The target is a CheW-like domain-containing protein from Cellvibrionales. Its binding site spans a helix near the N-terminus, a largely hydrophobic patch of strands and loops, and the C-terminal tail.

Target sequence: MSAEIEPFDLLVQLAEHVQALKPELPAQRKIQTSWSGIGFSILGQRMIAPLGEVVEMFPVPSVTRLPGVQDWVLGLANVRGRLMPLFDLEFFFGGQALSVSQTNKKKRRVLVLELGDLYAGLVVNEVYGMQHFPEDASIEPVPTEQQYLAPYSQGIHHQDGIVWMTFSPFSLVRDPRFFNAAAA

Starting minibinder, 91 residues: MEARKLKETDEMAIFEVTEPSSGGPDRFTAVLNPLALEDPRQIAIFPPGGESGSRPAPGIVLKSRISDDMEPEARALLEEIADRMLEVLAQ

Predicted structure:
């Protein structure tokens, strides 16, 4: 059969299949008044990822850089025999120079995502482990100065003098900007 | 389809793959883990380096689903890419 779909277009369709996956976010599947998840930080902002979106966490491993990708694509790691792309979220959200001034590299961790064909690591500044918001916690809108995070967040919560922001890794991987790793 | 080895380490082999298309040859980076060739066969596809065929492409590594419920045409393409890389690694 003559090729109706060129091989590269087919590869793009495979990638778009991952982007078209509509994982049910815990908050959307349940009418819940409490928040639980994995605490971490990016650029000094403490975040909570919903339970079930992060399957594993570990220190940043040795990484092999790839040609032709954006600077926030750190590269590939071989983790126990599986290839995992690593994405530097600090770089992705803050550009480049900010990571040098704000980050203790020894505290950096990889948050592992796995859903269908999706297998990727998000490098974050620090991980704080499991966090819980009280059942009656109120959620405030994402602050104006942080609106760039609004697509991935349902808002913030104040607890013990600390501002926590919800953050969905699955929402991030569906972002066209994140999805397009090609260097300009 | 042609594959040219760019780099090899103990844990991965990196190739430039060139594929003819109606708009001229497309190029992309494919990576094979030579230590995990059987279960599952793993490859990663990355966008071209800004040359001809520089179209947006995901930076997300595709787990090898060659024997999974993937559409037959997509499975066949991934198998062809992996086989070409393996042929180059063999010589």
């Amino acid at each position: 059969m003559s090729a109706e779909i060129e091989p590269f277009d087919l590869l793009v369709q495979l990638a778009e299949h991952v982007q078209a996956l509509k994982p049910e976010l815990p908050a959307q599947r349940k009418i819940q008044t409490s928040w639980s998840g994995i605490g971490f930080s990016i650029l000094g902002q403490r975040m909570i990822a919903p339970l079930g979106e992060v399957v594993e966490m570990f220190p940043v491993p040795s990484v092999t850089r790839l040609p032709g990708v954006q600077d926030w694509v750190l590269g590939l790691a071989n983790v126990r025999g599986r290839l995992m792309p690593l994405f530097d979220l600090e770089f992705f959200f803050g550009g480049q120079a900010l990571s040098v001034s704000q980050t203790n590299k020894k505290k950096r961790r990889v948050l592992v995502l796995e859903l269908g064909d999706l297998y990727a690591g998000l490098v974050v500044n620090e991980v704080y482990g499991m966090q819980h918001f009280p059942e009656d916690a109120s959620i405030e809108p994402v602050p104006t100065e942080q609106q760039y995070l609004a697509p991935y967040s349902q808002g913030i919560h104040h607890q013990d003098g600390i501002v926590w922001m919800t953050f969905s890794p699955f929402s991030l991987v569906r972002d066209p900007r994140f999805f397009n790793a090609a260097a300009a | 389809m042609e594959a040219r080895k760019l780099k090899e380490t103990d844990e991965m082999a990196i190739f430039e793959v060139t594929e003819p298309s109606s708009g001229g040859p497309d190029r992309f980076t494919a990576v094979l883990n030579p230590l995990a060739l059987e279960d599952p066969r793993q490859i990663a596809i990355f966008p071209p380096g800004g040359e001809s065929g520089s179209r947006p492409a995901p930076g997300i590594v595709l787990k090898s689903r060659i024997s999974d419920d993937m559409e037959p045409e997509a499975r066949a393409l991934l198998e062809e890419i992996a086989d070409r890389m393996l042929e180059v690694l063999a010589q």

All structures and binding effects here are computed, not measured, and may be mistaken. Each design makes substitutions in the binder and is compared with the parent sequence, the best one up to that point.

## Pro47, Ser54 and Lys63

What happens with Pro47 to Leu, Ser54 to Arg and Lys63 to Ser? The design ranks higher and becomes the parent sequence. In strand 4, Pro47 only grazes the target, whereas leucine rests against its helix at Phe8, Leu11 and Val12. In strand 5, Ser63 removes a positive charge near target Arg82 and hydrogen-bonds to the backbone of target Leu83. Either change could explain the gain, while position 54 makes no lasting contact before or after.

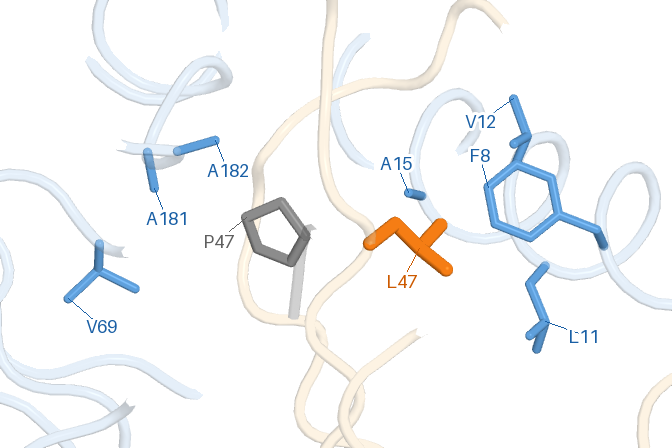
Pro47 to Leu, with the old side chain gray, the new one orange, and target residues including Phe8, Leu11 and Val12 blue. Here and below, any dashes link polar atoms that lie close in one sampled model; some don't hold up in repeat predictions, and the text doesn't count them.

## Gly59

How does Gly59 to Gln fare? It scores below the parent sequence. This loop glycine forms backbone hydrogen bonds with target Phe179 and Ala181. Glutamine leans against Phe179 but loses the Ala181 bond, suggesting that backbone pairing matters more here than added packing.

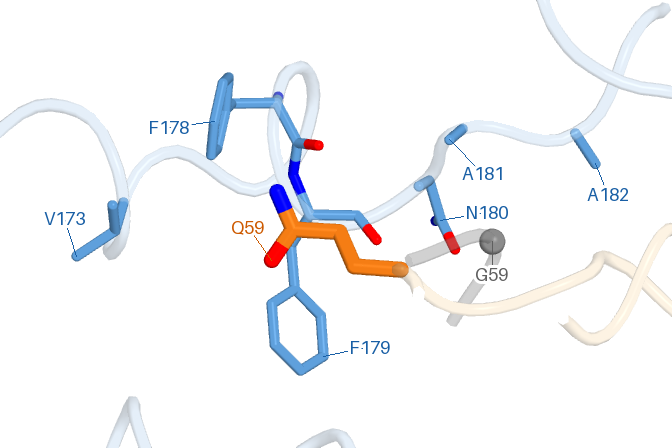
Gly59 to Gln beside target Phe179, Asn180 and Ala181.

## Glu19, Leu47 and Ile60

What about Glu19 to Thr, Leu47 to Ser and Ile60 to Val? Together they are predicted to diminish binding. Ser47 keeps target Phe8 but gives up Leu11 and Val12, and Val60 hardly reaches target Ala15 and Phe179, which isoleucine contacts. Position 19 meets target Pro7 either way. Lost hydrophobic packing is the likely cost.

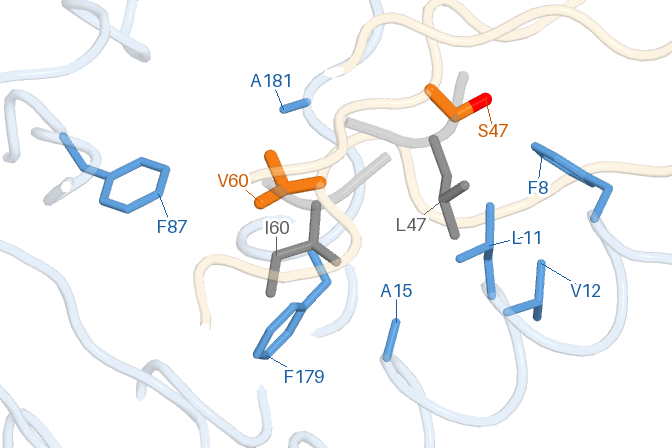
Ile60 to Val and Leu47 to Ser near target Phe8, Leu11, Val12, Ala15 and Phe179.

## Asn33 and Glu73

Where do Asn33 to Asp and Glu73 to Arg leave the design? It scores above the parent sequence, and both carry forward. In its loop, Asp33 keeps the hydrogen bond to target Asn78 but drops contacts with Gly81 and Leu83. On the binder's helix, Glu73 only brushes target Leu10, while arginine lies against target Ile5 and bonds to its backbone. That attachment may outweigh the losses, though neither substitution is tested alone.

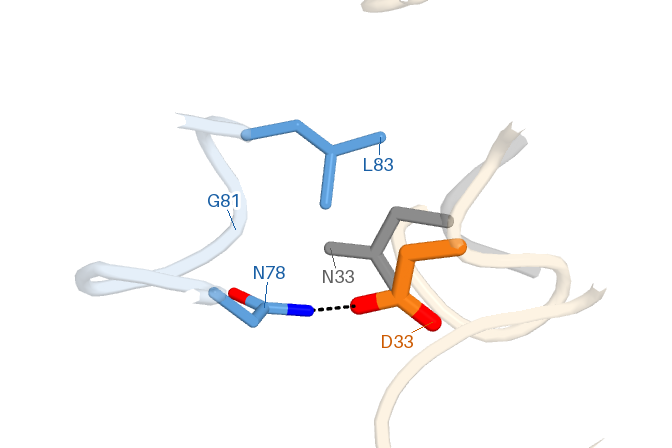
Asn33 to Asp with target Asn78, Gly81 and Leu83.

## Thr9, Met12, Ser22 and Ala74

What follows from Thr9 to Arg, Met12 to His, Ser22 to Val and Ala74 to Gly? The design ranks far lower. It cannot be placed reliably on the target, so only the old contacts offer clues. Met12 sits among target Thr64, Leu76, Ala77 and Leu83, where a more polar histidine may fit poorly. Valine cannot reproduce Ser22's side-chain hydrogen bond to target Glu6, and glycine lacks the methyl that Ala74 sets against target Leu14.

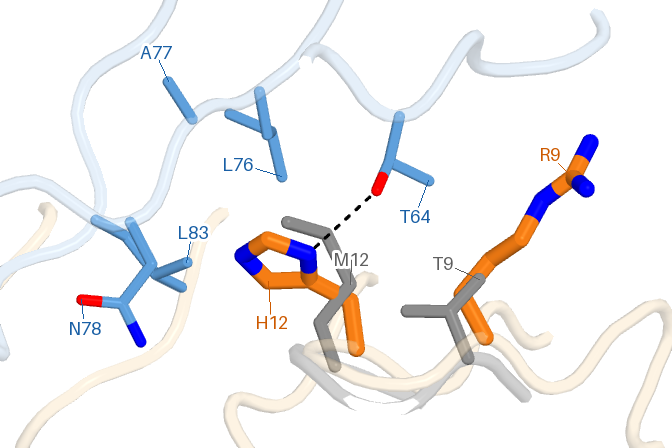
Met12 to His and Thr9 to Arg near target Thr64, Leu76 and Leu83.

## Pro48, Arg73 and Leu77

How do Pro48 to Trp, Arg73 to Phe and Leu77 to Ile affect binding? They are predicted to diminish it sharply. Unlike the loop proline, Trp48 engages target Leu66, Pro67 and Val69. Phe73 trades target Ile5 for Leu10, and Ile77 keeps leucine's partners. The binder shifts, however, and its Glu11 loses a backbone hydrogen bond to target Asn78. Accommodating the new bulk may disturb the wider fit.

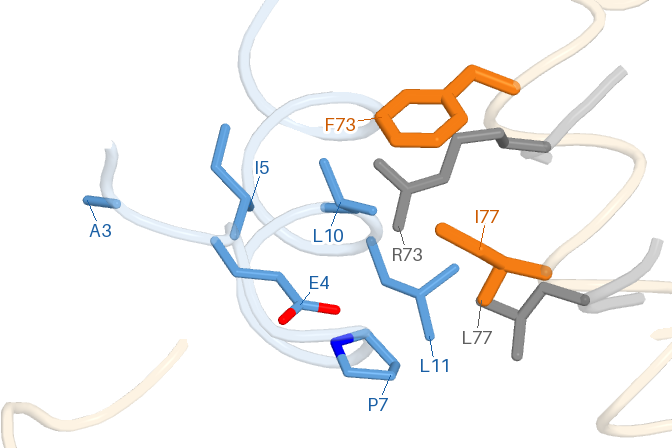
Leu77 to Ile and Arg73 to Phe beside target Ile5, Pro7, Leu10 and Leu11.

## Leu6, Phe28 and Val31

What comes of Leu6 to Met, Phe28 to Lys and Val31 to Ala? This design scores far below the parent sequence, with no dependable bound arrangement. In strand 3, Phe28 normally covers target Phe8 and Leu11, and Val31 meets target Leu76 and Leu83. Leu6 is peripheral. A charged lysine facing the hydrophobic helix is a plausible cause, but the effects cannot be separated.

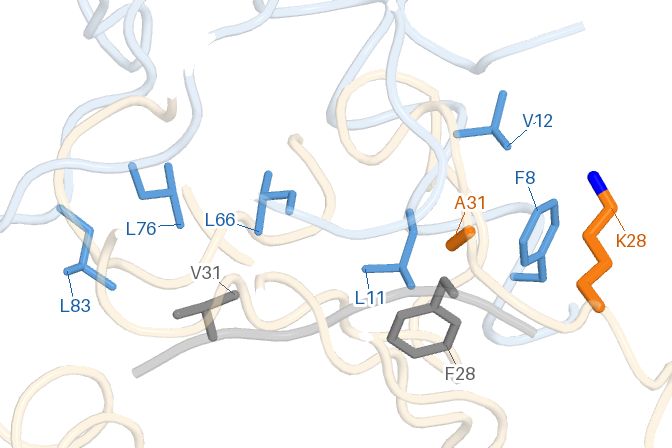
Val31 to Ala and Phe28 to Lys, overlaid on the parent's pose, with target Phe8, Leu11, Leu76 and Leu83.

## Ser21 and Arg73

How does Ser21 to Arg with Arg73 to Phe compare? It ranks lower. Arg21 swaps serine's hydrogen bond to target Glu6 for contact with Pro7, while Phe73 lets go of target Ile5 and only skims Met1 and Leu10. Binder Ser22 also loses its backbone bond to Glu6. Polar links to the target's N-terminal loop appear useful.

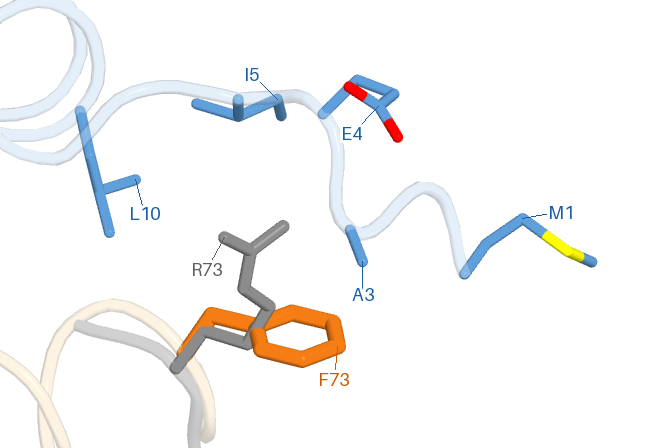
Arg73 to Phe near target Met1, Ile5 and Leu10.

## Met12, Val31 and Leu78

What do Met12 to Ile, Val31 to Asn and Leu78 to Gly do? They are predicted to diminish binding greatly, and the modelled placement is too uncertain to read. Met12 and Val31 both cover target Leu76 and Leu83, so a branched residue and a polar one may spoil that shared patch. Leu78 has little target contact, but glycine could destabilize the binder's helix.

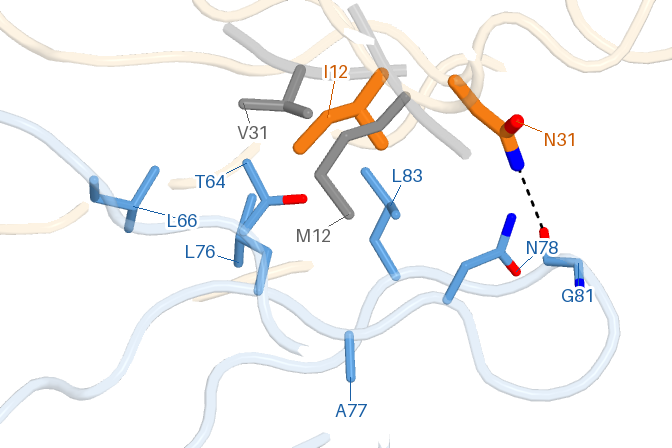
Met12 to Ile and Val31 to Asn with target Thr64, Leu76 and Leu83.

## Val61

Does Val61 to Ile make a difference? It is predicted to boost binding and joins the parent sequence. This strand 5 position keeps target Leu66 and Pro85 and now reaches Ala181, while binder Ile14 also gains contact with Leu66. The extra carbon probably fills spare room while preserving the branched shape that suits a strand.

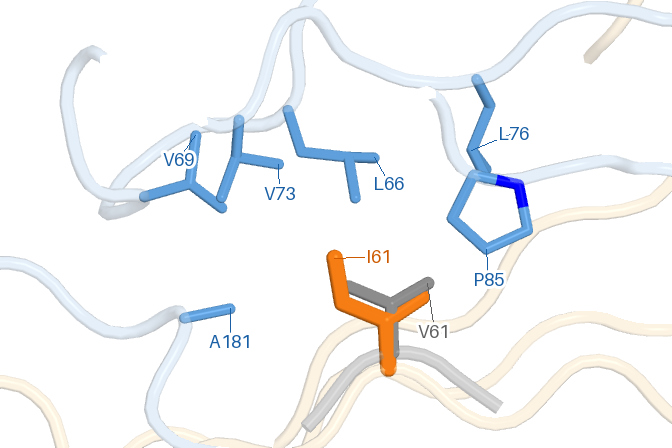
Val61 to Ile among target Leu66, Pro85 and Ala181.

## Ile60 and Ala74

What is the effect of Ile60 to Ala with Ala74 to Leu? The pair ranks higher and is kept. Ala60 retains target Phe179 but loses Ala15 and Gln19, and Leu74 meets target Leu14, as alanine does. These contacts do not explain the gain. Changes elsewhere might: binder Pro58 reaches target Phe179, binder Gly59 pairs with the backbone of target Ala182, and binder Arg65 forms a salt bridge with target Glu114.

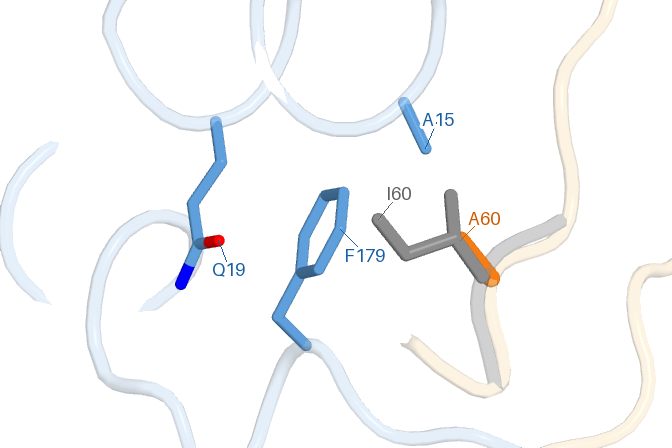
Ile60 to Ala beside target Ala15, Gln19 and Phe179.

## Pro48 and Gly59

How do the loop substitutions Pro48 to Val and Gly59 to Arg perform? They score far below the parent sequence. Val48 loses proline's contact with target Phe8, and Arg59 loses the backbone bonds to target Ala181 and Ala182. As the glutamine design also suggests, glycine's flexibility may be what lets this loop follow the target's tail.

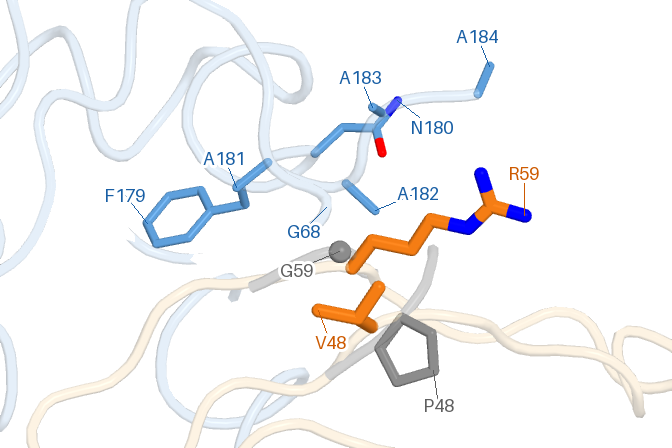
Gly59 to Arg and Pro48 to Val near target Gly68, Phe179, Ala181 and Ala182.

## Gln42 and Ile61

Where does Gln42 to Leu with Ile61 to Phe land? It ranks much lower. Leu42 keeps glutamine's contact with target Arg82, and Phe61 adds target Val69, Val73 and Phe87 to isoleucine's partners. Yet binder Gly59 loses its bond to target Ala182, and binder Arg65 loses its salt bridge. The ring may be too large, although Leu42 could share the blame.

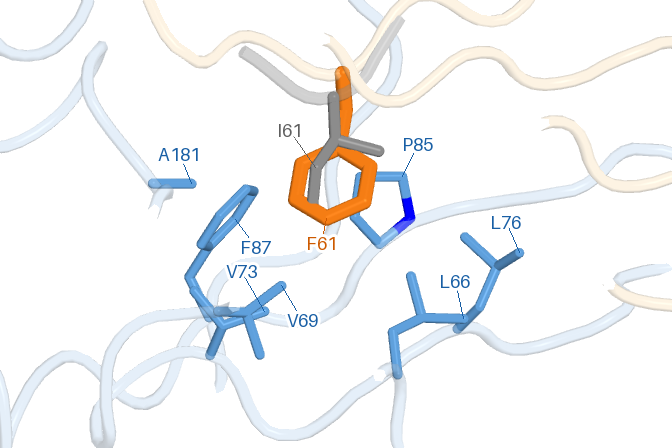
Ile61 to Phe among target Leu66, Val69, Val73, Pro85 and Phe87.

## Pro48

What does Pro48 to Ile do alone? It is predicted to diminish binding substantially. Proline's contact with target Phe8 disappears, and isoleucine finds no steady partner. Binder Pro58, Gly59 and Arg65 each lose an interaction too, though Ala60 gains a backbone bond to target Phe179. A branched hydrophobic residue may reshape the loop and unsettle other parts of the interface.

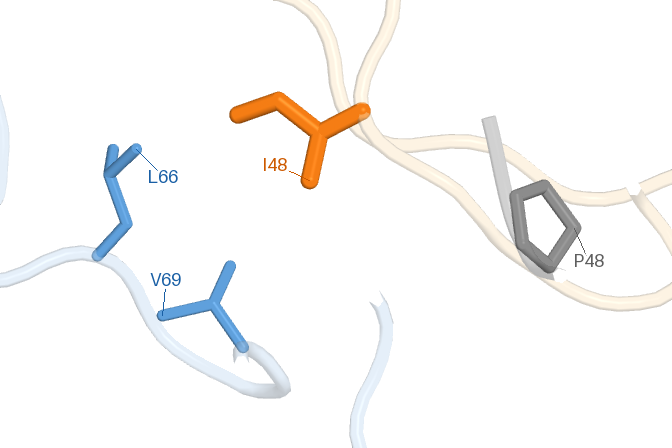
Pro48 to Ile, with the old binder overlaid on the new pose, near target Leu66 and Val69.

## Asp26 and Arg65

What happens with Asp26 to Leu and Arg65 to Asn? The design scores far below the parent sequence. Both remove like-charge pairings, with target Glu6 and Arg82 respectively, and Leu26 still meets target Phe8. But the salt bridge to target Glu114 goes, as do backbone bonds from binder Ser22 and Gly59. These losses may outweigh the relieved repulsion.

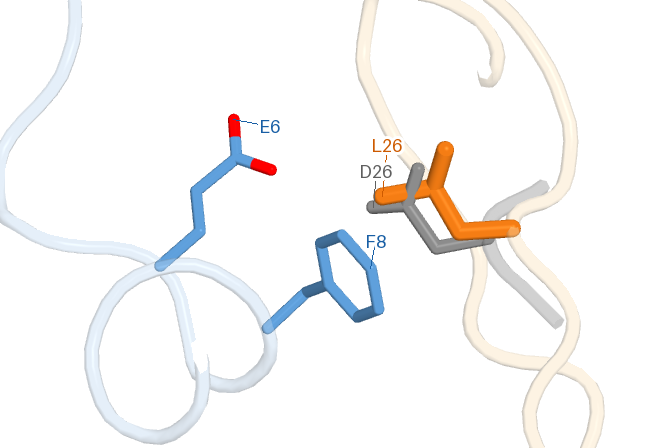
Asp26 to Leu beside target Glu6 and Phe8.

## Val31, Ala44, Phe46 and Pro48

How do Val31 to Ala, Ala44 to Val, Phe46 to Gln and Pro48 to Asn fare together? The design ranks higher, and all four are kept. Ala31 withdraws from target Leu76 and Leu83, while Val44 in strand 4 adds Leu76 to alanine's contact with Leu83, plausibly compensating. Gln46 exchanges much of phenylalanine's packing for a hydrogen bond to the backbone of target Pro67. Asn48 leaves target Phe8 and lightly brushes the tail. No substitution earns sole credit, but Val31 and Pro48 are evidently replaceable in this setting.

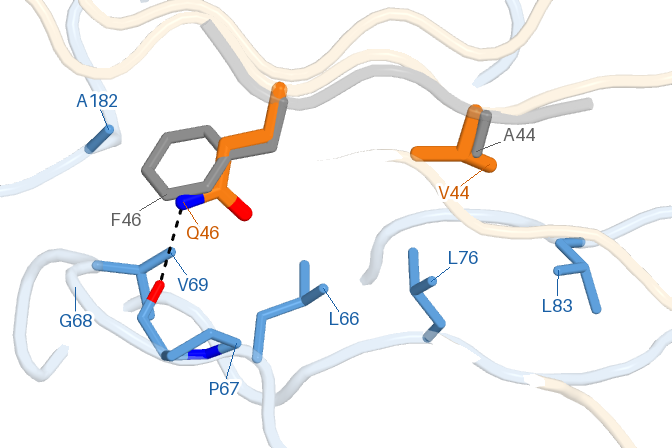
Phe46 to Gln and Ala44 to Val with target Pro67, Leu76, Leu83 and Ala182.

## What this target wants

That design is the best overall and ranks far higher than the start: MEARKLKETDEMAIFEVTEPSSGGPDRFTAALDPLALEDPRQIVIQLNGGESGRRPAPGAILSSRISDDMEPRLRALLEEIADRMLEVLAQ

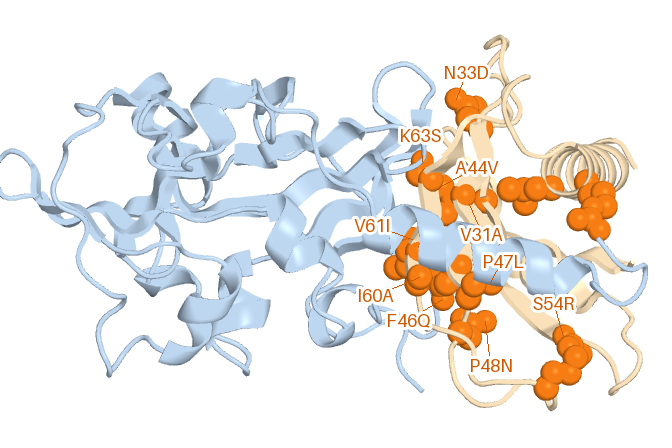
The final complex, with the target pale blue, the binder pale orange and side chains that differ from the start as orange spheres.

The predictions favor hydrophobic cover for the target's N-terminal helix, supplied by binder Phe28, Ile45, Leu47, Leu62, Leu74 and Leu77. They also favor moderately sized nonpolar side chains on the strand patch: binder Met12 and Val44 over target Leu76 and Leu83, and binder Ile61 between target Leu66, Pro85 and Ala181.

Around that core, the favored designs use hydrogen bonds. Binder Gly59 pairs with the tail's backbone, while binder Ser22, Asp33, Gln46 and Ser63 reach target Glu6, Asn78, Pro67 and Leu83, respectively.

Single substitutions support keeping glycine at binder position 59, choosing isoleucine at 61 and avoiding isoleucine at 48. Combined ones argue more tentatively against other hydrophobic replacements at 48, phenylalanine at 61 or 73, lysine at 28, serine at 47 and replacing Met12. Added contact at one position is not enough for the predictions to favor a design, so check what the rest of the interface gives up.